Design review of a minibinder against an oomycete SPX domain-containing protein

The target, an SPX domain-containing protein from Oomycota (possibly a single domain of it), has the sequence: MKFGKVLQQSIELSSTDWEHSWVNYKQLKRIIKDCAHVSKHDKLKKEKLEANKLQNGNNDTIRQSPDELNFFRTVRAEMAKITQLFMKEQSRYGVSVAEIDAEFKLVQAELDTNQATKTSIMGGCVSLFKEMLLLENFALINYCGISKVD

The starting design, a 65-residue minibinder, has the sequence: MTFKEFIKKLLRKLISQQEKLIEIKSEEVELMKKRGADPEDVQEDKNNIDSMQATVNKYKERLKN

Folding the sequences together gives this model.
Amino acid sequence: MKFGKVLQQSIELSSTDWEHSWVNYKQLKRIIKDCAHVSKHDKLKKEKLEANKLQNGNNDTIRQSPDELNFFRTVRAEMAKITQLFMKEQSRYGVSVAEIDAEFKLVQAELDTNQATKTSIMGGCVSLFKEMLLLENFALINYCGISKVD
Amino acid sequence: MTFKEFIKKLLRKLISQQEKLIEIKSEEVELMKKRGADPEDVQEDKNNIDSMQATVNKYKERLKN
Repeated sequence: MKFGKVLQQSIELSSTDWEHSWVNYKQLKRIIKDCAHVSKHDKLKKEKLEANKLQNGNNDTIRQSPDELNFFRTVRAEMAKITQLFMKEQSRYGVSVAEIDAEFKLVQAELDTNQATKTSIMGGCVSLFKEMLLLENFALINYCGISKVD
Repeated sequence: MTFKEFIKKLLRKLISQQEKLIEIKSEEVELMKKRGADPEDVQEDKNNIDSMQATVNKYKERLKN
């Protein structure tokens, strides 16, 4: 499965702090297959019944199932999990940006700051930007998984 | 690129990421509404989106400084 392989590779390359927040794509696919399997079974029963009912003149339509309601609940739960992690990390990044900005303003106000200190501050900026890109990739992959099953 | 410009680049990245998530979440909420999701759940999700937008506006104000 192309997406499932991309998801697994992304998990293996990502931060272990996020390990428990990745979308449970296998569970979502299983729920979808169960919904489709029940629907096929109901369609087969309905086709048999409609053949008999055409002699008697009746038609029925298959509507919702408890499995579809469980799917919506599961999708909302997975989306909430992913969103909660994203918002937590975004808040942390906002604080980090403010801390780096404040640190640089102090360094800029002092004339005897060495080059190692300035390099360290810039390294922090680069590292934070890399973390932001990783979080963006996390969000896109996880929401792509939700979109595929929805 | 000056340090000030790089800090603004970081802020613009935060804004961009959150706006993309707001867009994705908004589309999912509208889809669930169309498919008959509980109106209270839909409203809760919309309130969460509004909170996310407030955070974006806070970052945009920081860009002006």

The site is a long, mostly helical surface. The binder's first helix runs from target Phe104 and Cys125, past Met132 and Glu136, to Met79 and Phe72, while acidic residues on its second helix meet target Arg76. All structures and all shifts in binding are computed, and none is confirmed by measurement. Changes are always in the binder, and each mutant is made from and compared with the working design, the best so far.

In p.Phe3Asp, the ring being replaced lies against target Ile100, Phe104, Ile121, Met122 and Cys125. The predicted binding outlook is positive, and the change is kept. Asp3 retains only target Phe104, which binder Ile7 now also reaches. The helix may settle differently, but the contacts do not clearly explain the gain.

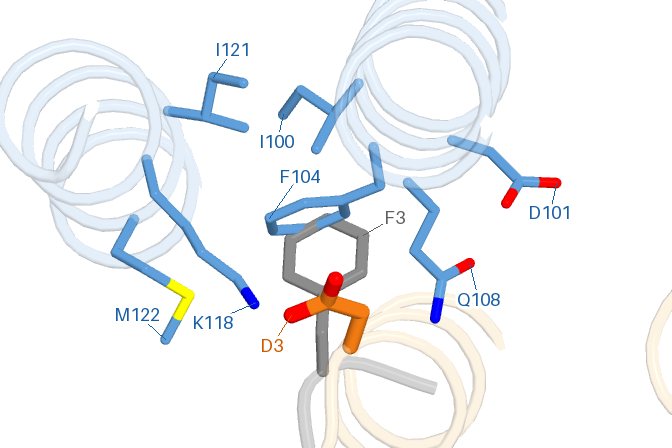
The p.Phe3Asp change near target Ile100, Phe104 and Met122, with the old side chain gray, the new one orange and target residues blue. Each close-up shows one of several predicted models, with close polar atoms joined by dashes; the discussion ignores those that don't recur across predictions.

The p.Leu31Met mutant alters a leucine that grazes target Asp150. If tested, it is expected to come out level with the working design, so leucine stays. Methionine makes the same marginal contact, and binder Arg35 loses its salt bridge to that aspartate.

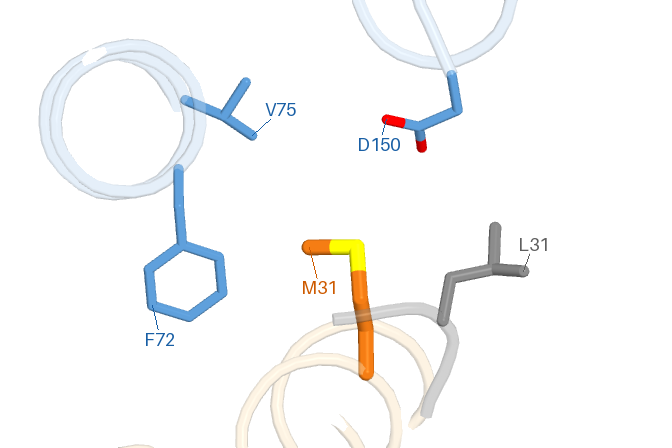
The p.Leu31Met change near target Phe72, Val75 and Asp150.

In p.Leu14Ala + p.Glu28Gln, the leucine rests on target Tyr93 and Met132, while the glutamate touches target Met79 and the like-charged Asp150. Computed binding is judged worse, and the pair is dropped. Gln28 hydrogen-bonds to target Ser147, but Ala14 hardly reaches the surface. Lost hydrophobic packing is a plausible cause, though the two effects are not separated.

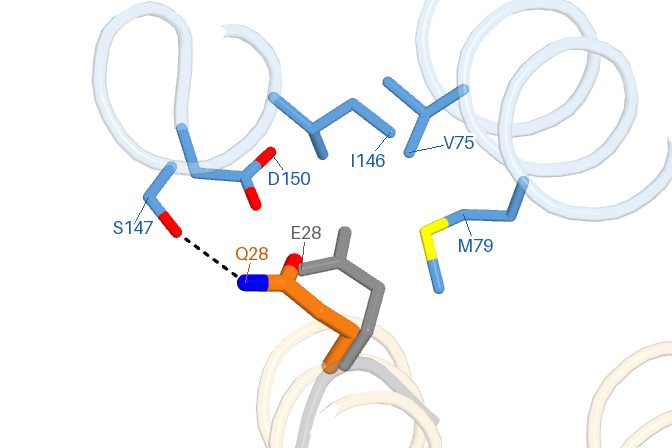
The p.Glu28Gln change near target Met79, Ser147 and Asp150.

The p.Glu28Tyr mutant replaces the same glutamate beside target Met79 and Asp150. It seems to enhance predicted affinity and is carried forward. Tyr28 still lies on target Met79, and binder Arg35 gains a hydrogen bond to the backbone of target Val149. A neutral ring probably relieves charge repulsion while suiting the nonpolar surroundings.

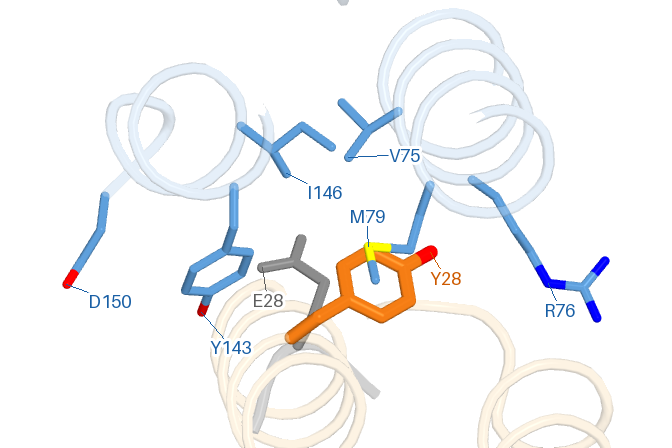
The p.Glu28Tyr change near target Met79, Tyr143 and Asp150.

In p.Phe6Thr + p.Leu21Met, the old residues touch target Cys125 and Phe86, respectively. The modelled outlook for binding is favorable, and both changes are kept. Thr6 adds target Phe104 and Met122, Met21 adds target Thr83, and binder Gln18 moves from target Met87 to a hydrogen bond with Gln90. A smaller residue and a more flexible one may seat the helix better, but neither can take the credit alone.

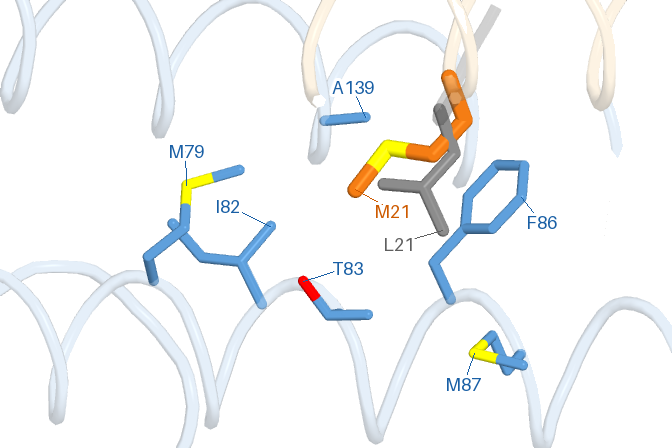
The p.Leu21Met change near target Thr83, Phe86 and Met87.

The p.Asp41Lys mutant reverses a second-helix charge that pairs with target Arg76. It is predicted to finish about even with the working design, and Asp41 stays. Lys41 finds no lasting partner, and the binder sits differently on the target. That rearrangement makes the value of the salt bridge hard to read.

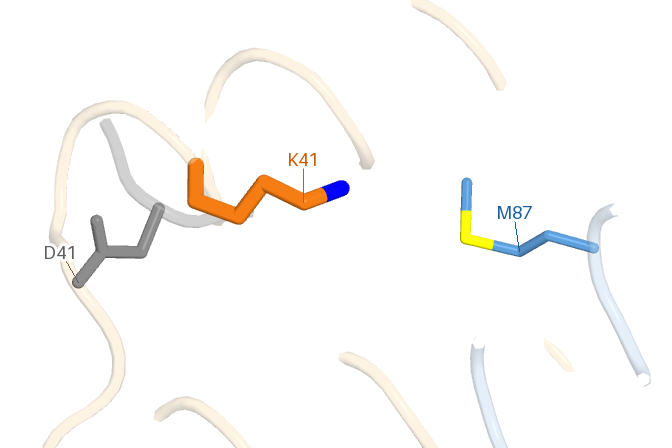
The p.Asp41Lys change with target Met87, the old binder laid onto the new pose.

In p.Gln17Gly + p.Lys25Leu, the glutamine hydrogen-bonds to target Gln90, Glu136 and the Met132 backbone, while the lysine lies along target Met79 and hydrogen-bonds to Thr83. Predicted binding is judged far worse, and neither change is kept. The binder shifts to another pose, with Gly17 only brushing the surface and Leu25 against target Phe3 and Cys125. The lost hydrogen bonds may have set the helix's register, and glycine also tends to destabilize helices, but the blame cannot be divided.

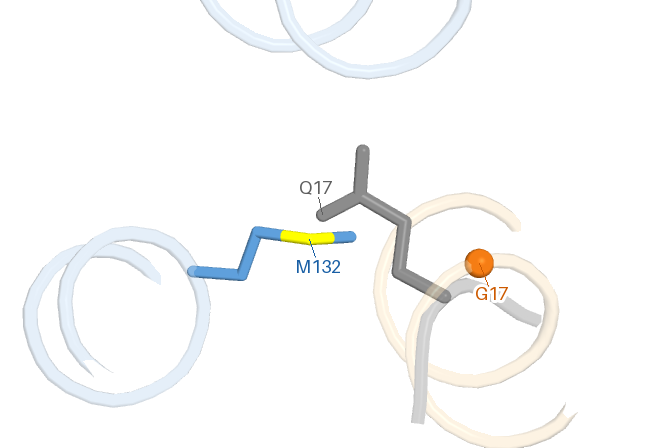
The p.Gln17Gly change with target Met132, the old binder laid onto the new pose.

The p.Asp3Phe reversion removes an aspartate that by now touches target Phe104 and forms a salt bridge with Lys118. It appears to raise modelled affinity and enters the working design. The ring meets target Phe104, Val107, Gln108 and Lys118, largely a different patch from its original one. Since opposite swaps are each favored in turn, context probably matters: the smaller binder Thr6 may now let the ring sit differently.

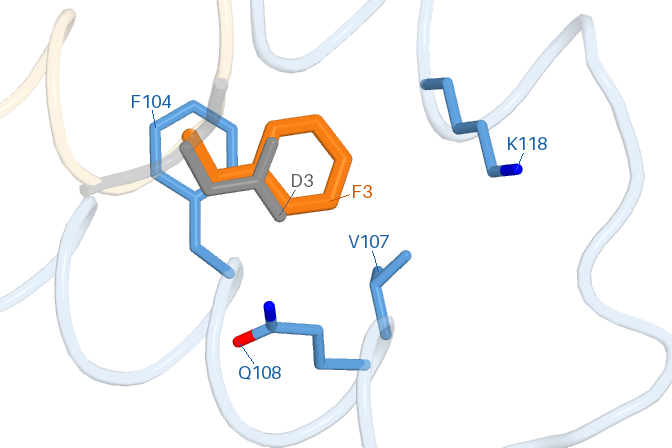
The p.Asp3Phe change near target Phe104, Val107, Gln108 and Lys118.

The p.Leu11Val mutant shortens a side chain resting on target Val97. Its predicted binding outlook is neutral, and leucine remains. Val11 scarcely reaches that partner, suggesting the contact contributes little.

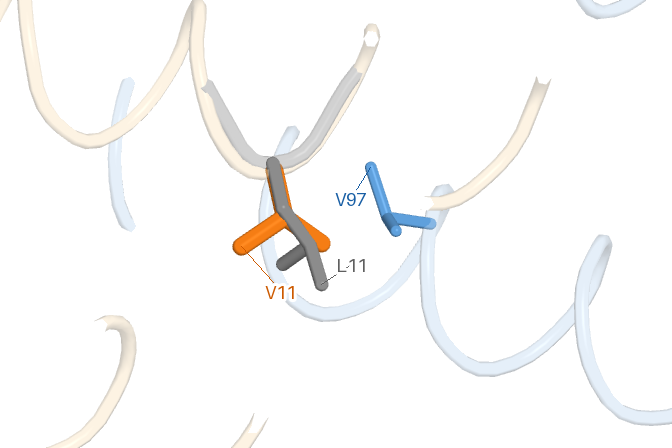
The p.Leu11Val change beside target Val97.

In p.Glu27Pro, the original first-helix residue leans on target Tyr143. The mutant is expected to fall behind the working design and is set aside. Pro27 has no stable contact, and binder Leu14, Met21 and Ile24 each lose some packing. Proline lacks a backbone amide hydrogen and probably distorts the helix.

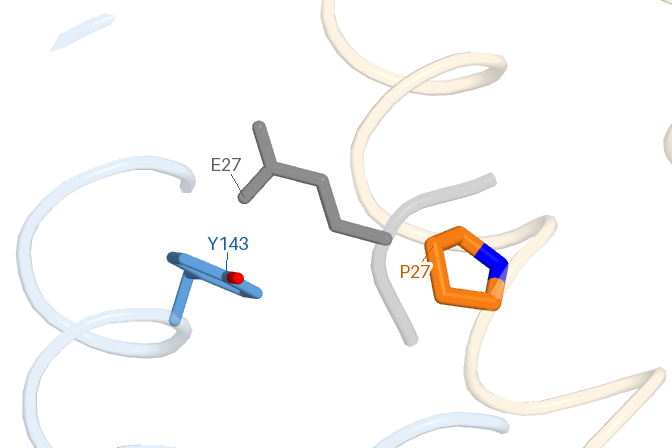
The p.Glu27Pro change beside target Tyr143.

The p.Tyr28Gln mutant replaces a tyrosine now nestled among target Met79, Tyr143 and Ile146, its backbone hydrogen-bonded to Tyr143. Computed binding is rated worse, so tyrosine stays. Gln28 trades these contacts for a hydrogen bond to target Asp150, which apparently cannot repay the lost packing.

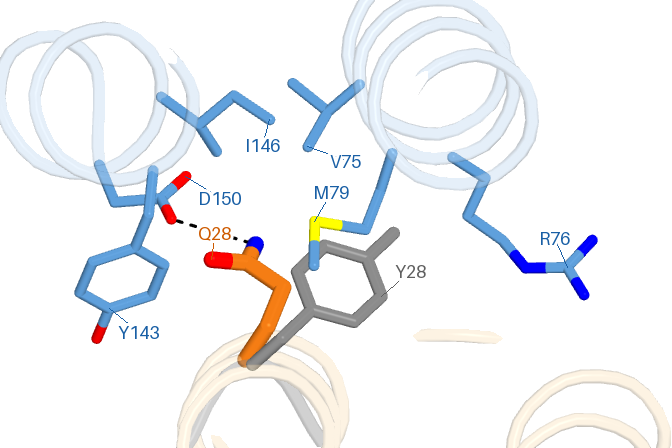
The p.Tyr28Gln change near target Met79, Tyr143, Ile146 and Asp150.

The p.Leu31Met change recurs, with the leucine now lying against target Val149 and Asp150. It seems to leave predicted affinity intact and is not adopted. Methionine keeps the same partners, so this edge of the site appears to accept either side chain.

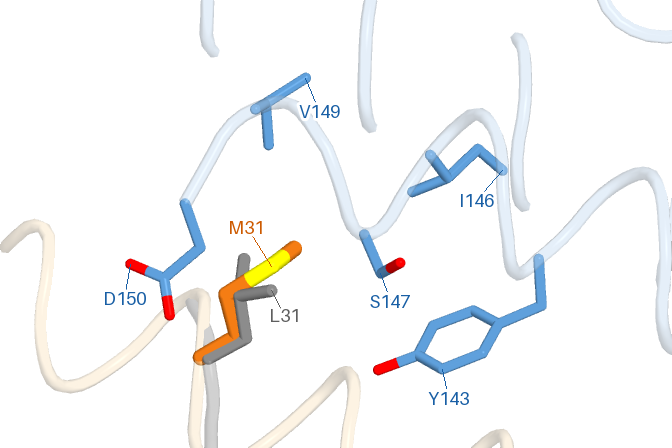
The p.Leu31Met change near target Ile146, Val149 and Asp150.

In p.Tyr28Ile, a branched aliphatic residue replaces the ring on target Met79, Tyr143 and Ile146. It is predicted to trail the working design and is dropped. Ile28 touches the same residues but lacks the backbone hydrogen bond to target Tyr143. Hydrophobicity alone seems insufficient, and the ring's size or shape may matter.

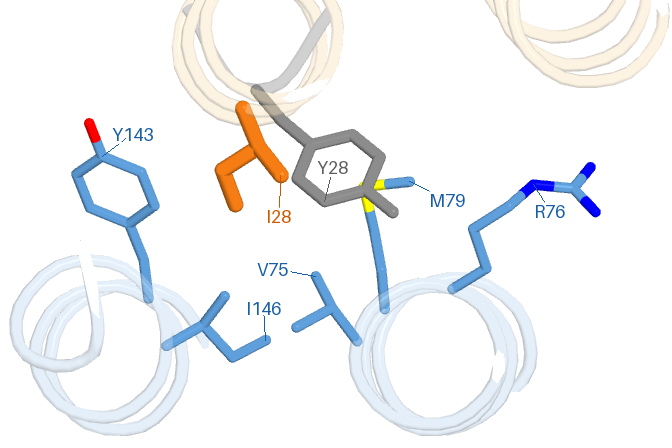
The p.Tyr28Ile change near target Met79, Tyr143 and Ile146.

The p.Glu27Leu mutant returns to the glutamate beside target Tyr143. Modelled binding is judged equivalent, and glutamate remains. Leu27 preserves the contact, which suggests that proline's cost does not come from removing the charge. Binder Tyr28 loses its backbone hydrogen bond here too, so that bond alone is unlikely to explain its advantage over isoleucine.

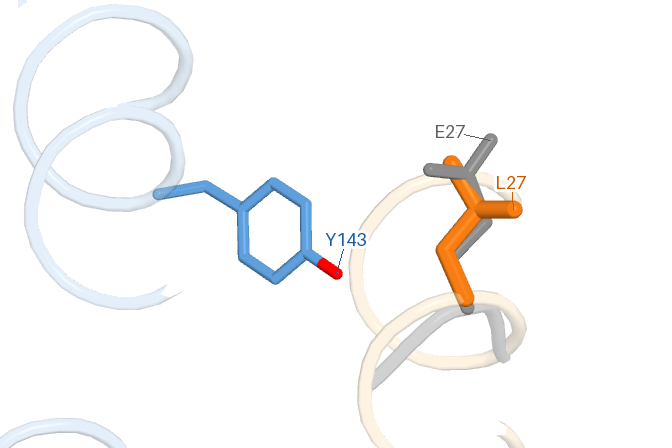
The p.Glu27Leu change beside target Tyr143.

In p.Ile24Leu, the isoleucine fits against target Ala139 and Tyr143. The change seems to diminish predicted affinity and is discarded. Leu24 keeps only target Tyr143, and binder Phe3 and Thr6 lose some distant packing. Branching close to the backbone may fit better beside the small target alanine.

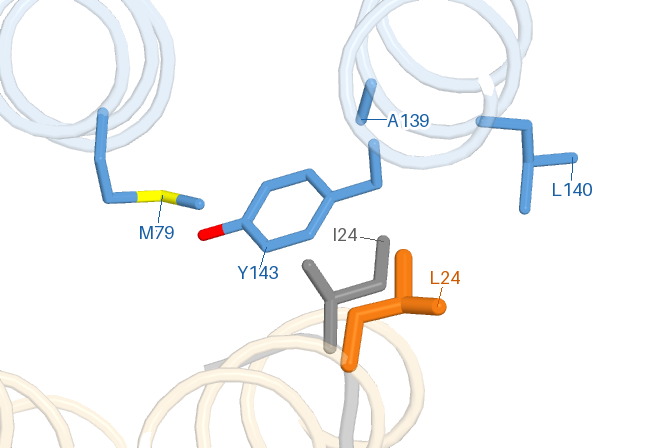
The p.Ile24Leu change near target Ala139, Leu140 and Tyr143.

The p.Lys34Leu mutant removes a lysine that just reaches target Asp150. The computed binding outlook is negative, so lysine stays. Leu34 has no consistent partner, binder Ile24 loses target Ala139, and binder Tyr28 loses target Tyr143. A positive charge near the aspartate may help, though so faint a contact explains little.

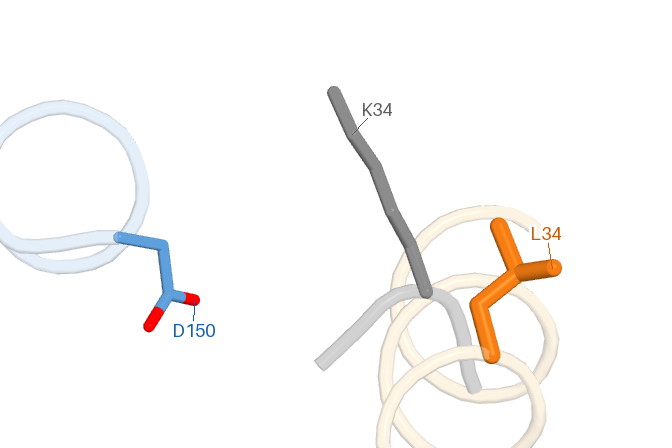
The p.Lys34Leu change near target Asp150.

In p.Leu11Met + p.Lys13Arg, the leucine touches target Val97, while the lysine lies across target Phe129 and Met132 and pairs with Glu136. The mutant is expected to match the working design and is not taken up. Both new residues keep the nonpolar contacts, but Arg13 lacks the salt bridge. That bridge may be dispensable, or the changes may offset each other.

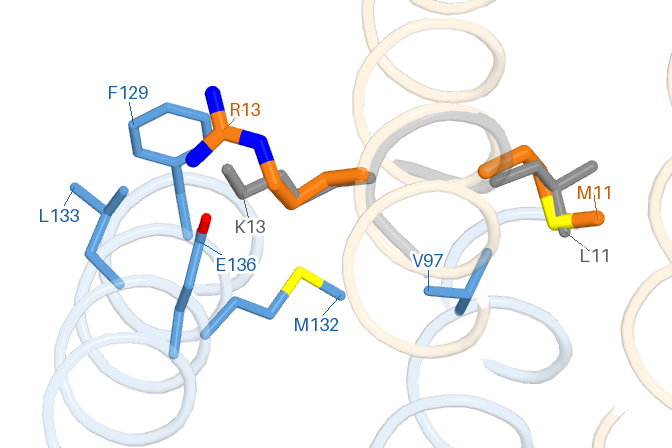
The p.Leu11Met + p.Lys13Arg changes near target Val97, Phe129, Met132 and Glu136.

The best design overall carries p.Phe6Thr + p.Leu21Met + p.Glu28Tyr, with Phe3 restored. Its predicted binding is far better than the starting design's, and its interface is modelled with confidence.

Its sequence is: MTFKETIKKLLRKLISQQEKMIEIKSEYVELMKKRGADPEDVQEDKNNIDSMQATVNKYKERLKN

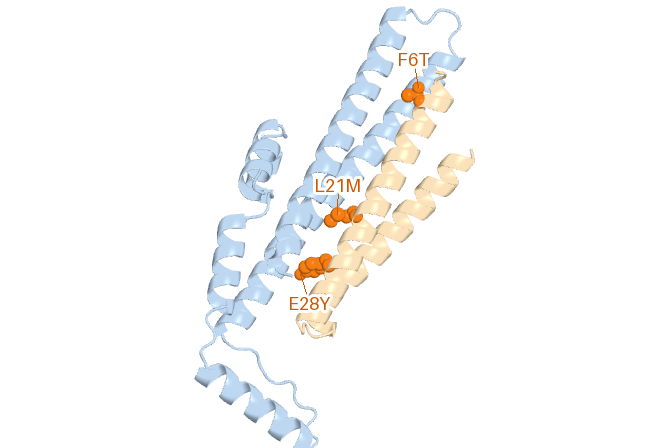
The final complex, with the target pale blue, the binder pale orange and side chains that differ from the start as orange spheres.

The predictions favor a long, unbroken helix with a mostly hydrophobic face and a polar center. At that center, binder Gln17 hydrogen-bonds to target Gln90 and the Met132 backbone, binder Leu14 covers target Tyr93, Val97 and Met132, and binder Met21 and Lys25 meet target Thr83. These residues are worth keeping, although their evidence comes from paired changes. Binder Leu10 on the patch around target Phe129, and binder Lys20 paired with target Glu136, also look useful but are never varied.

Toward one end, the predictions favor an aromatic residue at binder position 28 against target Met79, Tyr143 and Ile146, with isoleucine at 24 and lysine at 34. At the other, they favor binder Phe3 beside target Phe104 once the binder carries Thr6 and Met21. Binder positions 11, 27 and 31 tolerate the valine, leucine or methionine tried there. The things to avoid are proline within the contact helix, an acidic, small polar or aliphatic substitute for binder Tyr28, and, more tentatively, cutting the central side chains back to alanine or glycine.